Mutating a nanobody against a C-type lysozyme inhibitor domain

The starting design is a nanobody that meets its target, a C-type lysozyme inhibitor domain-containing protein from Betaproteobacteria, with all three of its binding loops (CDRs). All structures and binding effects described here come from a prediction model, and none is a laboratory result.

Target sequence: MKKTVLSLLAFALAACASVPEGMQKETPMNRVHYRCASGEQIEVRYFPLQGVAVLVREGRTLELQQQVSASGFWYSNGPTSLRGKGQQLTLEIGRMVPIQCEASDD

Starting nanobody: EVQLVESGGGLVQAGESLRLSCAASGSIASMTMVGWYRQPPGKQREGVALIDSDGSIGYAESVKGRFAISKANAKNTVYLQMNSLRPEDTAVYYCKVWKGSESYWGQGTQVTVSS

Folding the sequences together gives this model.
């Protein structure tokens, strides 16, 4: 006699997939707001353990990788760089005139 | 300006534990991030463990499960519990804190793990 194949595991797996994400994420982040000489305001999110900075500018985000720097910090993806020290940040985009920014108290 | 003073370093054998402390002259509760870095002999300084202002904690892969970071805001102190120490954990350990865009380093404490 033929055996009936029952695929009940799919229902159990779907229920397990709905488990809440109540566990703490381990991605420490430091958020800094800057005011630039152009009058523009930008936000940078620093993830030091991952060696990443996320530039939030003009409604877009751009991920930049940490570079070796003798002083301060430097993040870049090639065309776009963030360099800074303390409250000062220089934003470099391609061949454009560098944009000077200062940390703001938002 | 925030001054940071590390203590608790020393010479230990592999498998032993140490607890580092970092006393801050300013309020730890007001910092946007606090934690520990280390510089092994002949290598670049590397991140070990961090706590951000939201209470998120992260570790370098090489220390996960062995090291535990904590802070006591009332004591303005950051701690690093280091268990199951290995010779490759030998380094100068530095405390670091951030206040927004500003950051401050301690002078470091030596940890040496002999086989």
């Amino acid at each position: 006699m033929k055996k009936t194949v029952l695929s009940l595991l799919a229902f159990a797996l779907a229920a397990c997939a709905s488990v809440p994400e109540g566990m703490q994420k381990e991605t420490p982040m430091n958020r800094v707001h800057y005011r630039c000489a152009s009058g523009e305001q930008i936000e940078v999110r620093y993830f030091p353990l991952q060696g990443v900075a996320v530039l939030v500018r003009e409604g877009r985000t751009l991920e930049l990788q940490q570079q070796v720097s003798a002083s301060g910090f430097w993040y870049s993806n090639g065309p776009t760089s963030l360099r800074g020290k303390g409250q000062q940040l220089t934003l470099e985009i391609g061949r454009m005139v560098p944009i000077q920014c200062e940390a703001s108290d938002d | 300006e925030v001054q940071l003073v590390e203590s608790g370093g020393g010479l230990v054998q592999a498998g032993e534990s140490l607890r580092l402390s970092c006393a801050a002259s300013g309020s730890i509760a007001s910092m946007t991030m606090v934690g520990w870095y280390r510089q092994p002999p002949g290598k670049q300084r590397e991140g070990v463990a961090l706590i951000d202002s939201d209470g998120s904690i992260g570790y370098a892969e090489s220390v996960k499960g062995r090291f535990a970071i904590s802070k006591a805001n009332a004591k303005n102190t950051v701690y690093l519990q280091m268990n199951s120490l290995r010779p490759e954990d030998t380094a100068v350990y530095y405390c670091k804190v951030w206040k927004g865009s500003e950051s401050y380093w301690g002078q470091g404490t030596q940890v040496t793990v002999s086989s």

Numbering is sequential along each chain, without an antibody scheme. In CDR1, Thr32 hydrogen-bonds to target Asn30, and Met33 lies against target Pro28, Met29, Asn30 and Pro48. In CDR2, Leu50 covers target Pro28, Pro48 and Leu49, while Asp52 hydrogen-bonds to the backbone of target Met29. CDR3 reaches target Asn30, Val32, Pro48, Gly86 and Gln87. Each trial mutates the nanobody and is compared with the baseline, the best design so far.

Trial 1 combines Ser56Thr, Gly100Pro and Glu102Ile, and predicted affinity increases. Where serine only grazed the target, Thr56 rests on its Thr27 and Pro28. Pro100 keeps the backbone hydrogen bond to target Asn30 and adds contact with Asp105. Ile102 retains target Gln87 but gives up Gly86, and the binder's Ser101 leaves target Val32. The added packing plausibly outweighs these losses, and all three mutations enter the baseline.

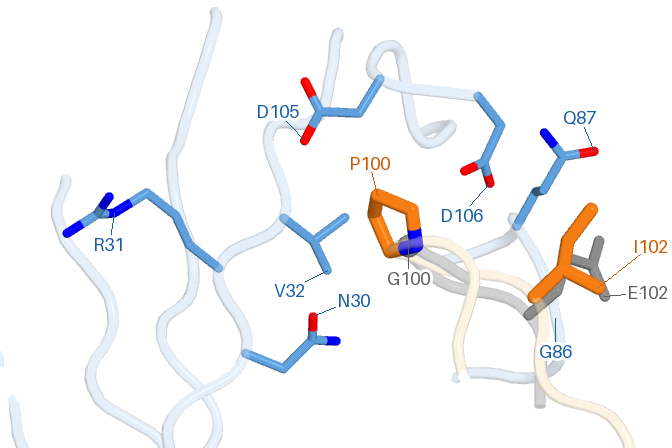
Gly100Pro and Glu102Ile near target Asn30, Gln87 and Asp105, with old side chains gray, new ones orange and target residues blue. The close-ups each come from a single predicted structure, whose polar contacts are dashed; the description keeps to bonds found in a majority of the models.

Trial 2 makes Leu50Phe, Thr56Leu and Lys99Leu, and computed binding goes down sharply. Phe50 keeps leucine's partners, but Leu56 trades target Pro28 for Glu26. Leu99 drops lysine's faint contact with target Asp106, and the binder's Pro100 loses target Asp105. Either weakened patch could be responsible.

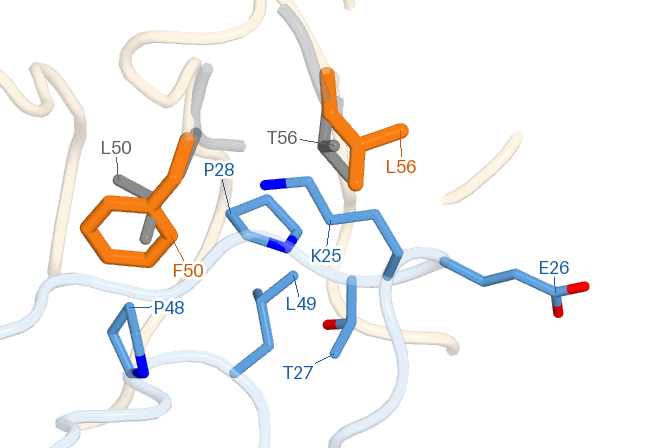
Leu50Phe and Thr56Leu beside target Glu26, Thr27, Pro28 and Pro48.

With Ile57Leu and Pro100Tyr, trial 3 comes out ahead in the prediction. Position 57 still only brushes the target. Tyr100 has the same partners as proline, target Asn30 and Asp105, while the binder's Trp98 regains contact with target Asn30. The broad ring may cover this surface better, though the contacts do not establish that. Both mutations are carried forward.

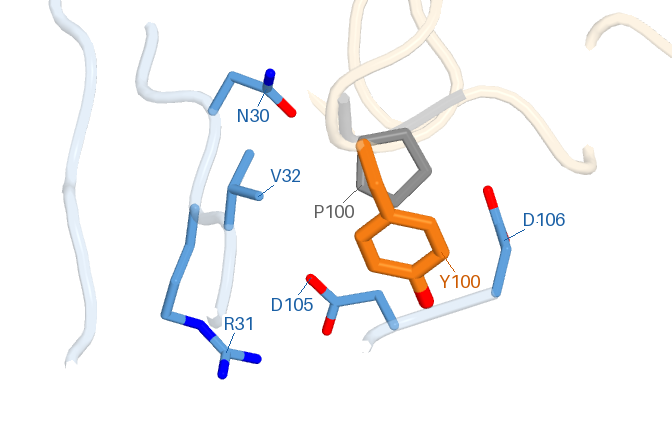
Pro100Tyr beside target Asn30 and Asp105.

Trial 4, Met33Leu with Asp54Asn, leaves predicted affinity about the same. Leu33 holds target Asn30 and Pro48 but loses Pro28 and Met29. Neutral Asn54 gives up the salt bridge that Asp54 makes to target Lys25 in this baseline. The binder's Trp98 picks up target Pro48, perhaps compensating. The baseline stays.

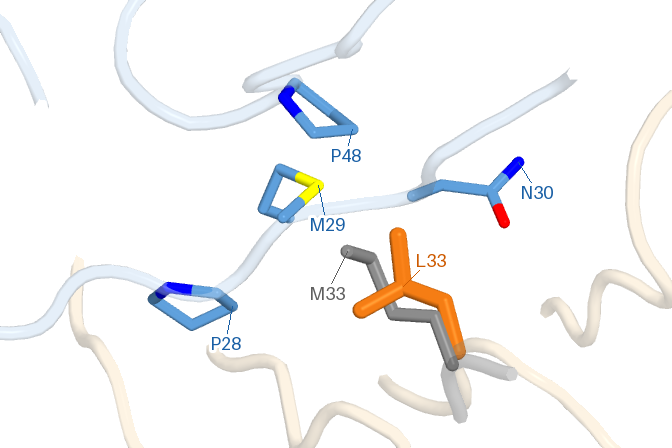
Met33Leu among target Pro28, Met29, Asn30 and Pro48.

Trial 5 introduces Asp52Tyr and Tyr100Leu, with a strongly negative predicted effect. The model cannot place this variant reliably. In the baseline, Asp52 forms a salt bridge with target Lys25, rests on Pro28 and bonds to the Met29 backbone. A bulky, neutral ring probably suits that spot poorly, although Leu100 may contribute.

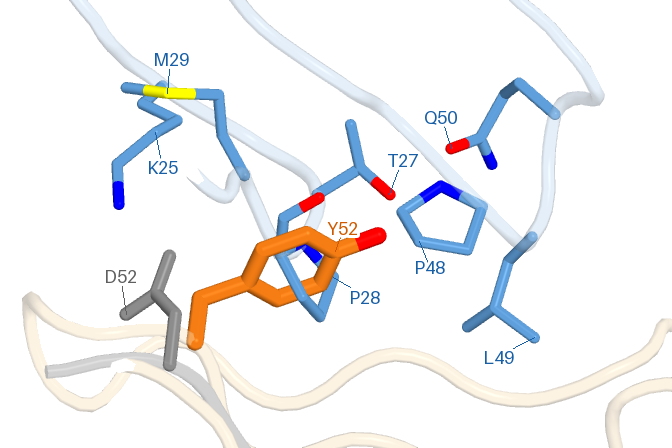
Asp52Tyr, overlaid on the earlier pose, near target Lys25, Pro28 and Met29.

In trial 6, Met33Tyr, Gly58Tyr and Tyr100Asn make the design far inferior by the score. Its placement is uncertain, so new contacts cannot be read. Rings replacing a flexible methionine and a tiny glycine may crowd the area around target Pro28.

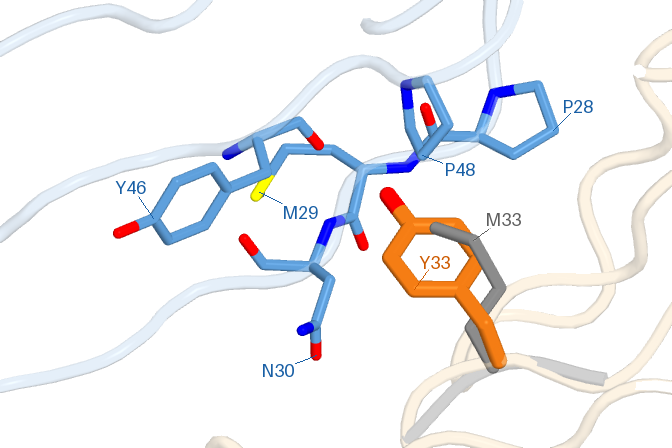
Met33Tyr, overlaid on the earlier pose, near target Pro28, Asn30 and Pro48.

Trial 7 joins Met33Tyr and Tyr100Asn with Leu50Phe, and predicted affinity decreases steeply. Again no dependable complex emerges. Since Gly58 is intact here, suspicion falls on the two mutations shared with trial 6, which alter the contacts around target Asn30.

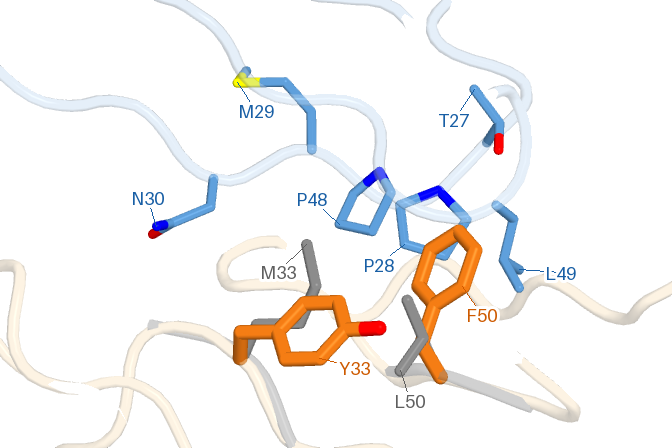
Met33Tyr and Leu50Phe, overlaid on the earlier pose, near target Pro28, Pro48 and Leu49.

Trial 8 restores two starting residues through Thr56Ser and Tyr100Gly, and computed binding goes down. Ser56 loses threonine's packing on target Thr27 and Pro28, along with its baseline hydrogen bond to Lys25. Gly100 still bonds to target Asn30, which needs only backbone, but has no side chain to lay on Asp105.

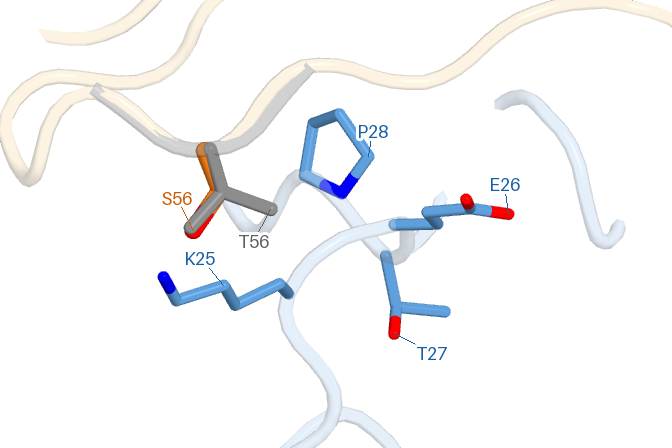
Thr56Ser beside target Lys25, Thr27 and Pro28.

Asp52Asn, Asp54Val and Tyr59Ile put trial 9 behind in the prediction. Asn52 preserves the contacts with target Pro28 and Met29, but neither it nor Val54 can form a salt bridge with target Lys25. Position 59 remains peripheral, and the binder's Trp98 swaps target Asn30 for Pro48. Because losing Asp54 was tolerated in trial 4, the charge at 52, or at least one of the pair, probably matters.

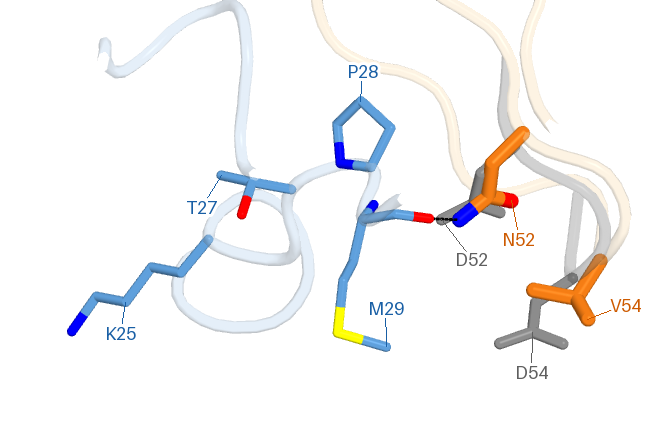
Asp52Asn and Asp54Val near target Lys25 and Met29.

Trial 10 pairs Met33Ala with Tyr100Gly, and the predicted effect is large and negative. Alanine is too short to keep any of methionine's contacts, and Gly100 again loses target Asp105. The binder's Trp98 gains target Pro48, evidently too little to make up for both.

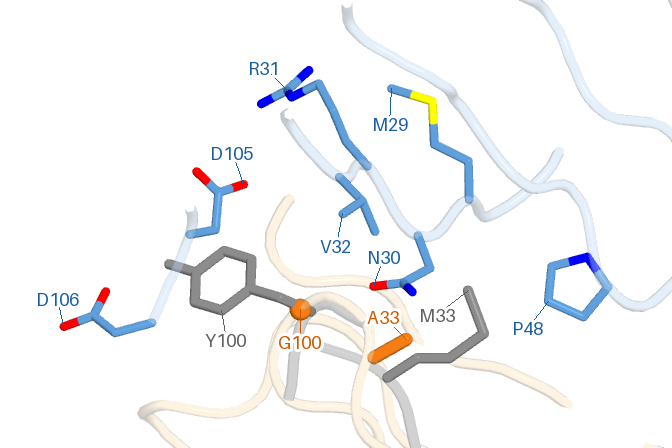
Tyr100Gly and Met33Ala near target Asn30, Pro48 and Asp105.

After Thr56Ile and Leu57Met in trial 11, computed binding is essentially unchanged. Ile56 cannot hydrogen-bond to target Lys25 but still sits on Thr27 and Pro28, while Met57 stays marginal. Threonine and isoleucine both branch next to the backbone, unlike serine and leucine, so that shape may matter more than the hydroxyl. Neither mutation is kept.

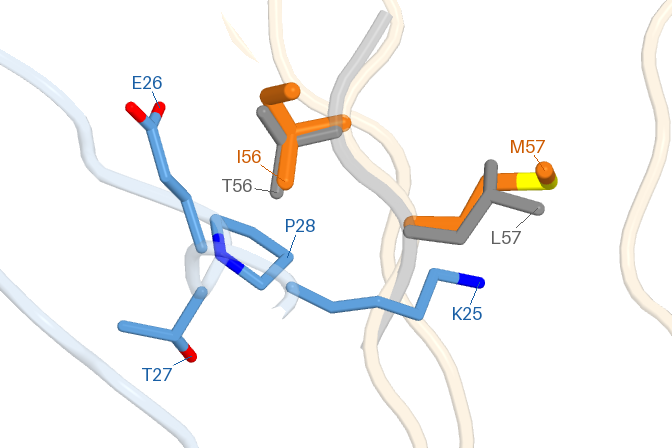
Thr56Ile and Leu57Met beside target Lys25, Glu26, Thr27 and Pro28.

Trial 12 makes Met33Trp and Gly58Gln, and falls far behind in the prediction. The model finds no trustworthy binding position. Both mutations add bulk near target Pro28, so crowding is a reasonable guess.

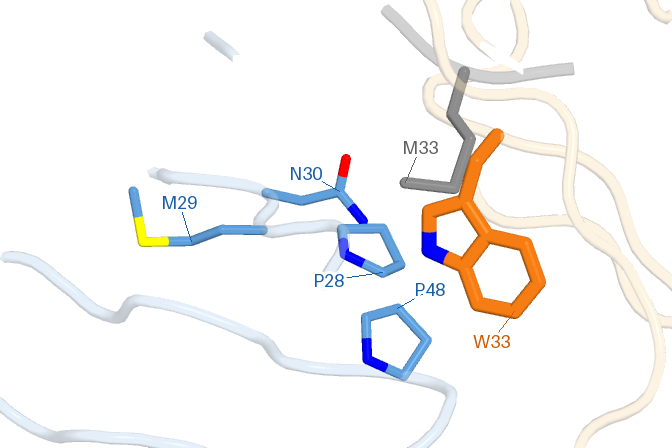
Met33Trp near target Pro28, Met29, Asn30 and Pro48.

Trial 13, Leu50Asn with Ile102Leu, is about level by the score. Asn50 keeps target Pro28 and Leu49 but releases Pro48, which the binder's Trp98 takes up. Leu102 meets target Gln87 as isoleucine did. Even a polar residue seems acceptable at 50, and the baseline stands.

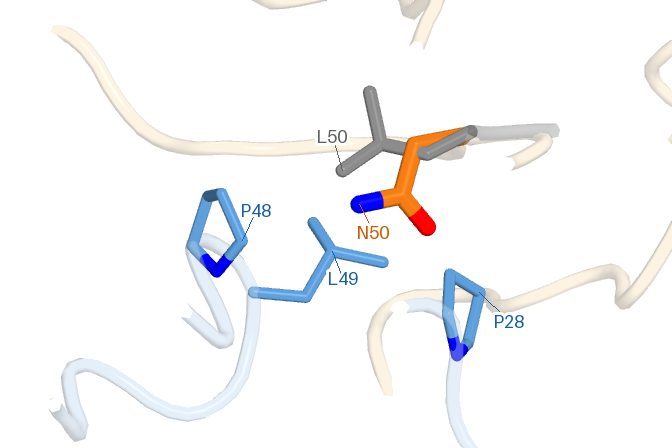
Leu50Asn beside target Pro28, Pro48 and Leu49.

With Met33Phe, Asp52Val and Tyr100Glu in trial 14, predicted affinity decreases greatly. The docking is too uncertain to interpret. Valine removes the charge facing target Lys25, phenylalanine may crowd target Pro28, and glutamate could repel target Asp105, but these effects cannot be separated.

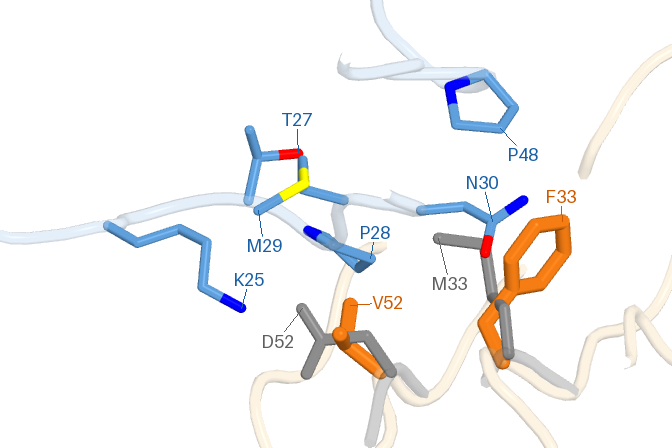
Met33Phe and Asp52Val, overlaid on the earlier pose, near target Lys25, Pro28 and Asn30.

Trial 15 combines Asp52Asn and Gly58Ile, and computed binding goes down a long way. The nanobody shifts, with Ile58 now against target Glu26, Thr27 and Pro28. Asn52 and the binder's Ser53 gain hydrogen bonds to the target backbone, but the salt bridge from position 52 disappears. The binder's Met33 and Leu50 leave target Pro48, and Leu50 also leaves target Leu49. Asn52 caused no such shift in trial 9, which points to the bulk at 58.

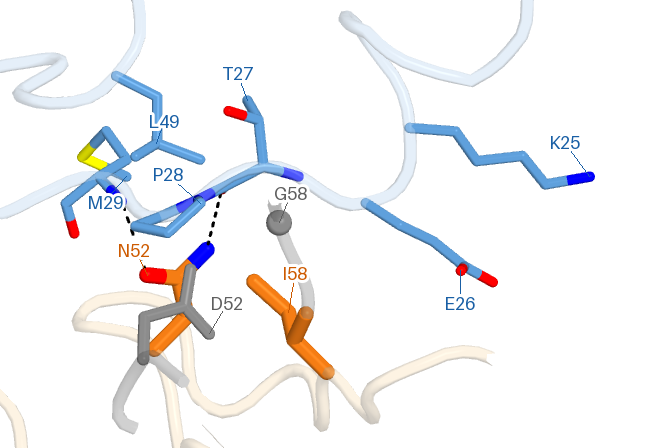
Asp52Asn and Gly58Ile near target Glu26, Thr27, Pro28 and Met29.

Asp52Glu and Thr56Ser make trial 16 much inferior by the score, and no reliable pose is found. Glutamate keeps the charge, but its extra length may prevent it from engaging both target Lys25 and the Met29 backbone. Ser56 may add to the loss.

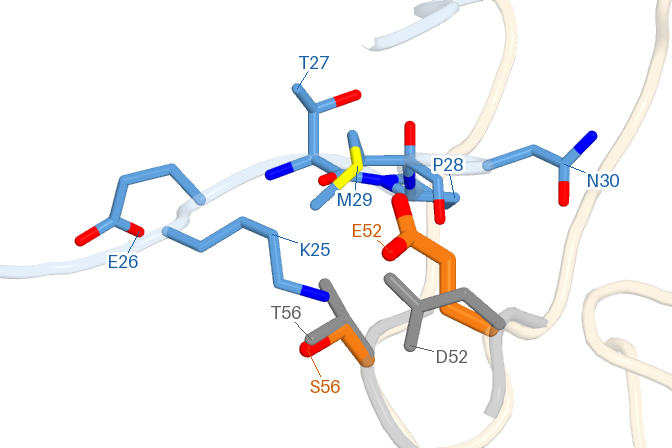
Thr56Ser and Asp52Glu, overlaid on the earlier pose, near target Lys25, Pro28 and Met29.

Trial 17 tests Met33Tyr with Tyr59Phe, and the predicted effect is heavily negative. Tyr33 touches the same target residues as methionine, and position 59 still only skims target Leu49, so the contacts offer no explanation. Still, every variant with a ring at 33 has fared badly, suggesting a poor fit.

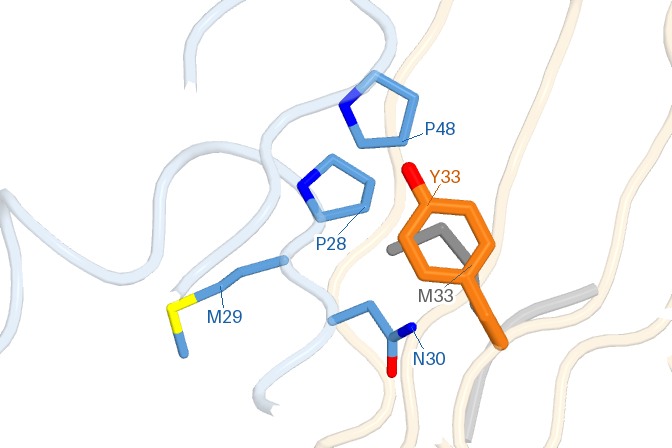
Met33Tyr against target Pro28, Met29, Asn30 and Pro48.

In trial 18, Asp52Asn, Leu57Trp and Tyr100Ile send computed binding far down. Ile100 keeps tyrosine's partners, and Trp57 reaches target Met23 and Lys25, but Asn52 retains only its bond to target Met29. The binder's Thr32 loses target Asn30, its Thr56 leaves target Thr27 and Pro28, and its Gln44 meets target Val68. New peripheral contacts seem a poor exchange for central ones.

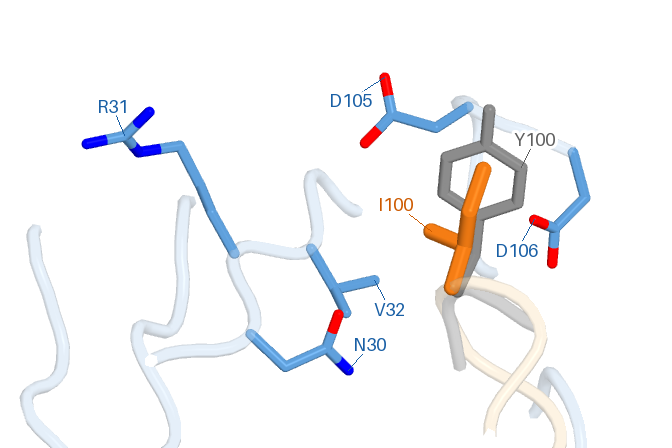
Tyr100Ile near target Asn30 and Asp105, with the old binder overlaid on the new pose.

Trial 19 makes Leu50Phe and Leu57Ile, and predicted affinity holds about steady, so neither is adopted. Phe50 covers target Pro28, Pro48 and Leu49 just as leucine does, and Ile57 hardly meets the target. This suggests that trial 2 suffered from its other mutations, and that trial 3 owed more to Tyr100 than to Leu57.

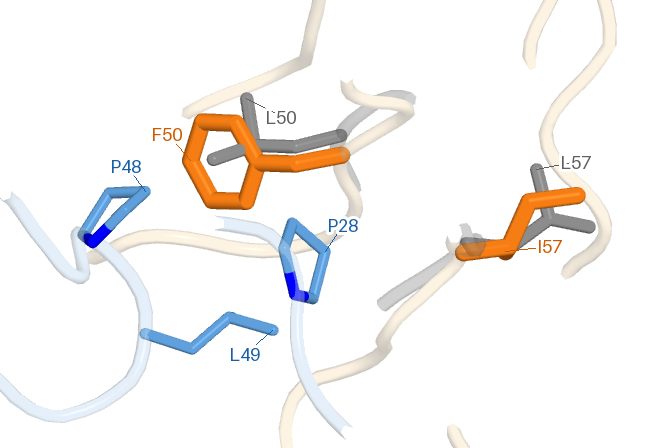
Leu50Phe and Leu57Ile, with target Pro28, Pro48 and Leu49.

The best design overall comes from trial 3. It carries Ser56Thr, Ile57Leu, Gly100Tyr and Glu102Ile, is superior to the start by the score, and has a confidently predicted interface.

Final nanobody: EVQLVESGGGLVQAGESLRLSCAASGSIASMTMVGWYRQPPGKQREGVALIDSDGTLGYAESVKGRFAISKANAKNTVYLQMNSLRPEDTAVYYCKVWKYSISYWGQGTQVTVSS

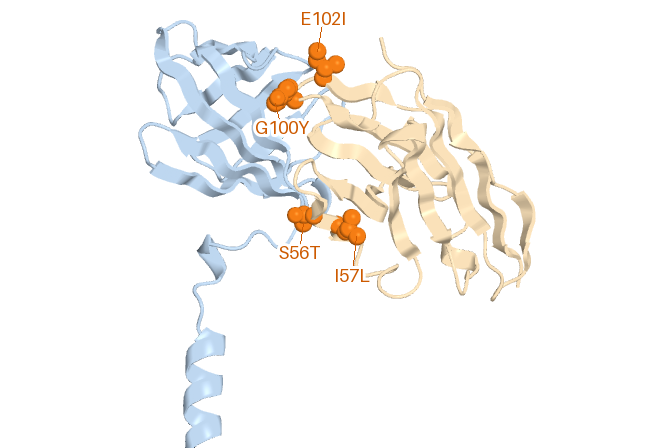
The final complex, with the target pale blue, the binder pale orange and side chains that differ from the start as orange spheres.

The predictions favor a binder that follows the target from Lys25 to Asn30 and covers its Pro48 and Leu49. Binder position 33 suits a flexible, nonaromatic hydrophobic residue, methionine or leucine. Position 52 suits aspartate, whose short, charged side chain links target Lys25 and Met29. Position 56 favors threonine or isoleucine against target Thr27 and Pro28. Tyrosine does best at 100, bonding to target Asn30 through its backbone and resting on Asp105. Thr32 also bonds to target Asn30, though it was never varied.

Binder positions 50, 54, 57 and 102 tolerate some substitution. The changes to avoid are rings or alanine at 33, replacing Asp52, enlarging Gly58 and stripping the side chain from 100, though each is inferred from mutations made in combination.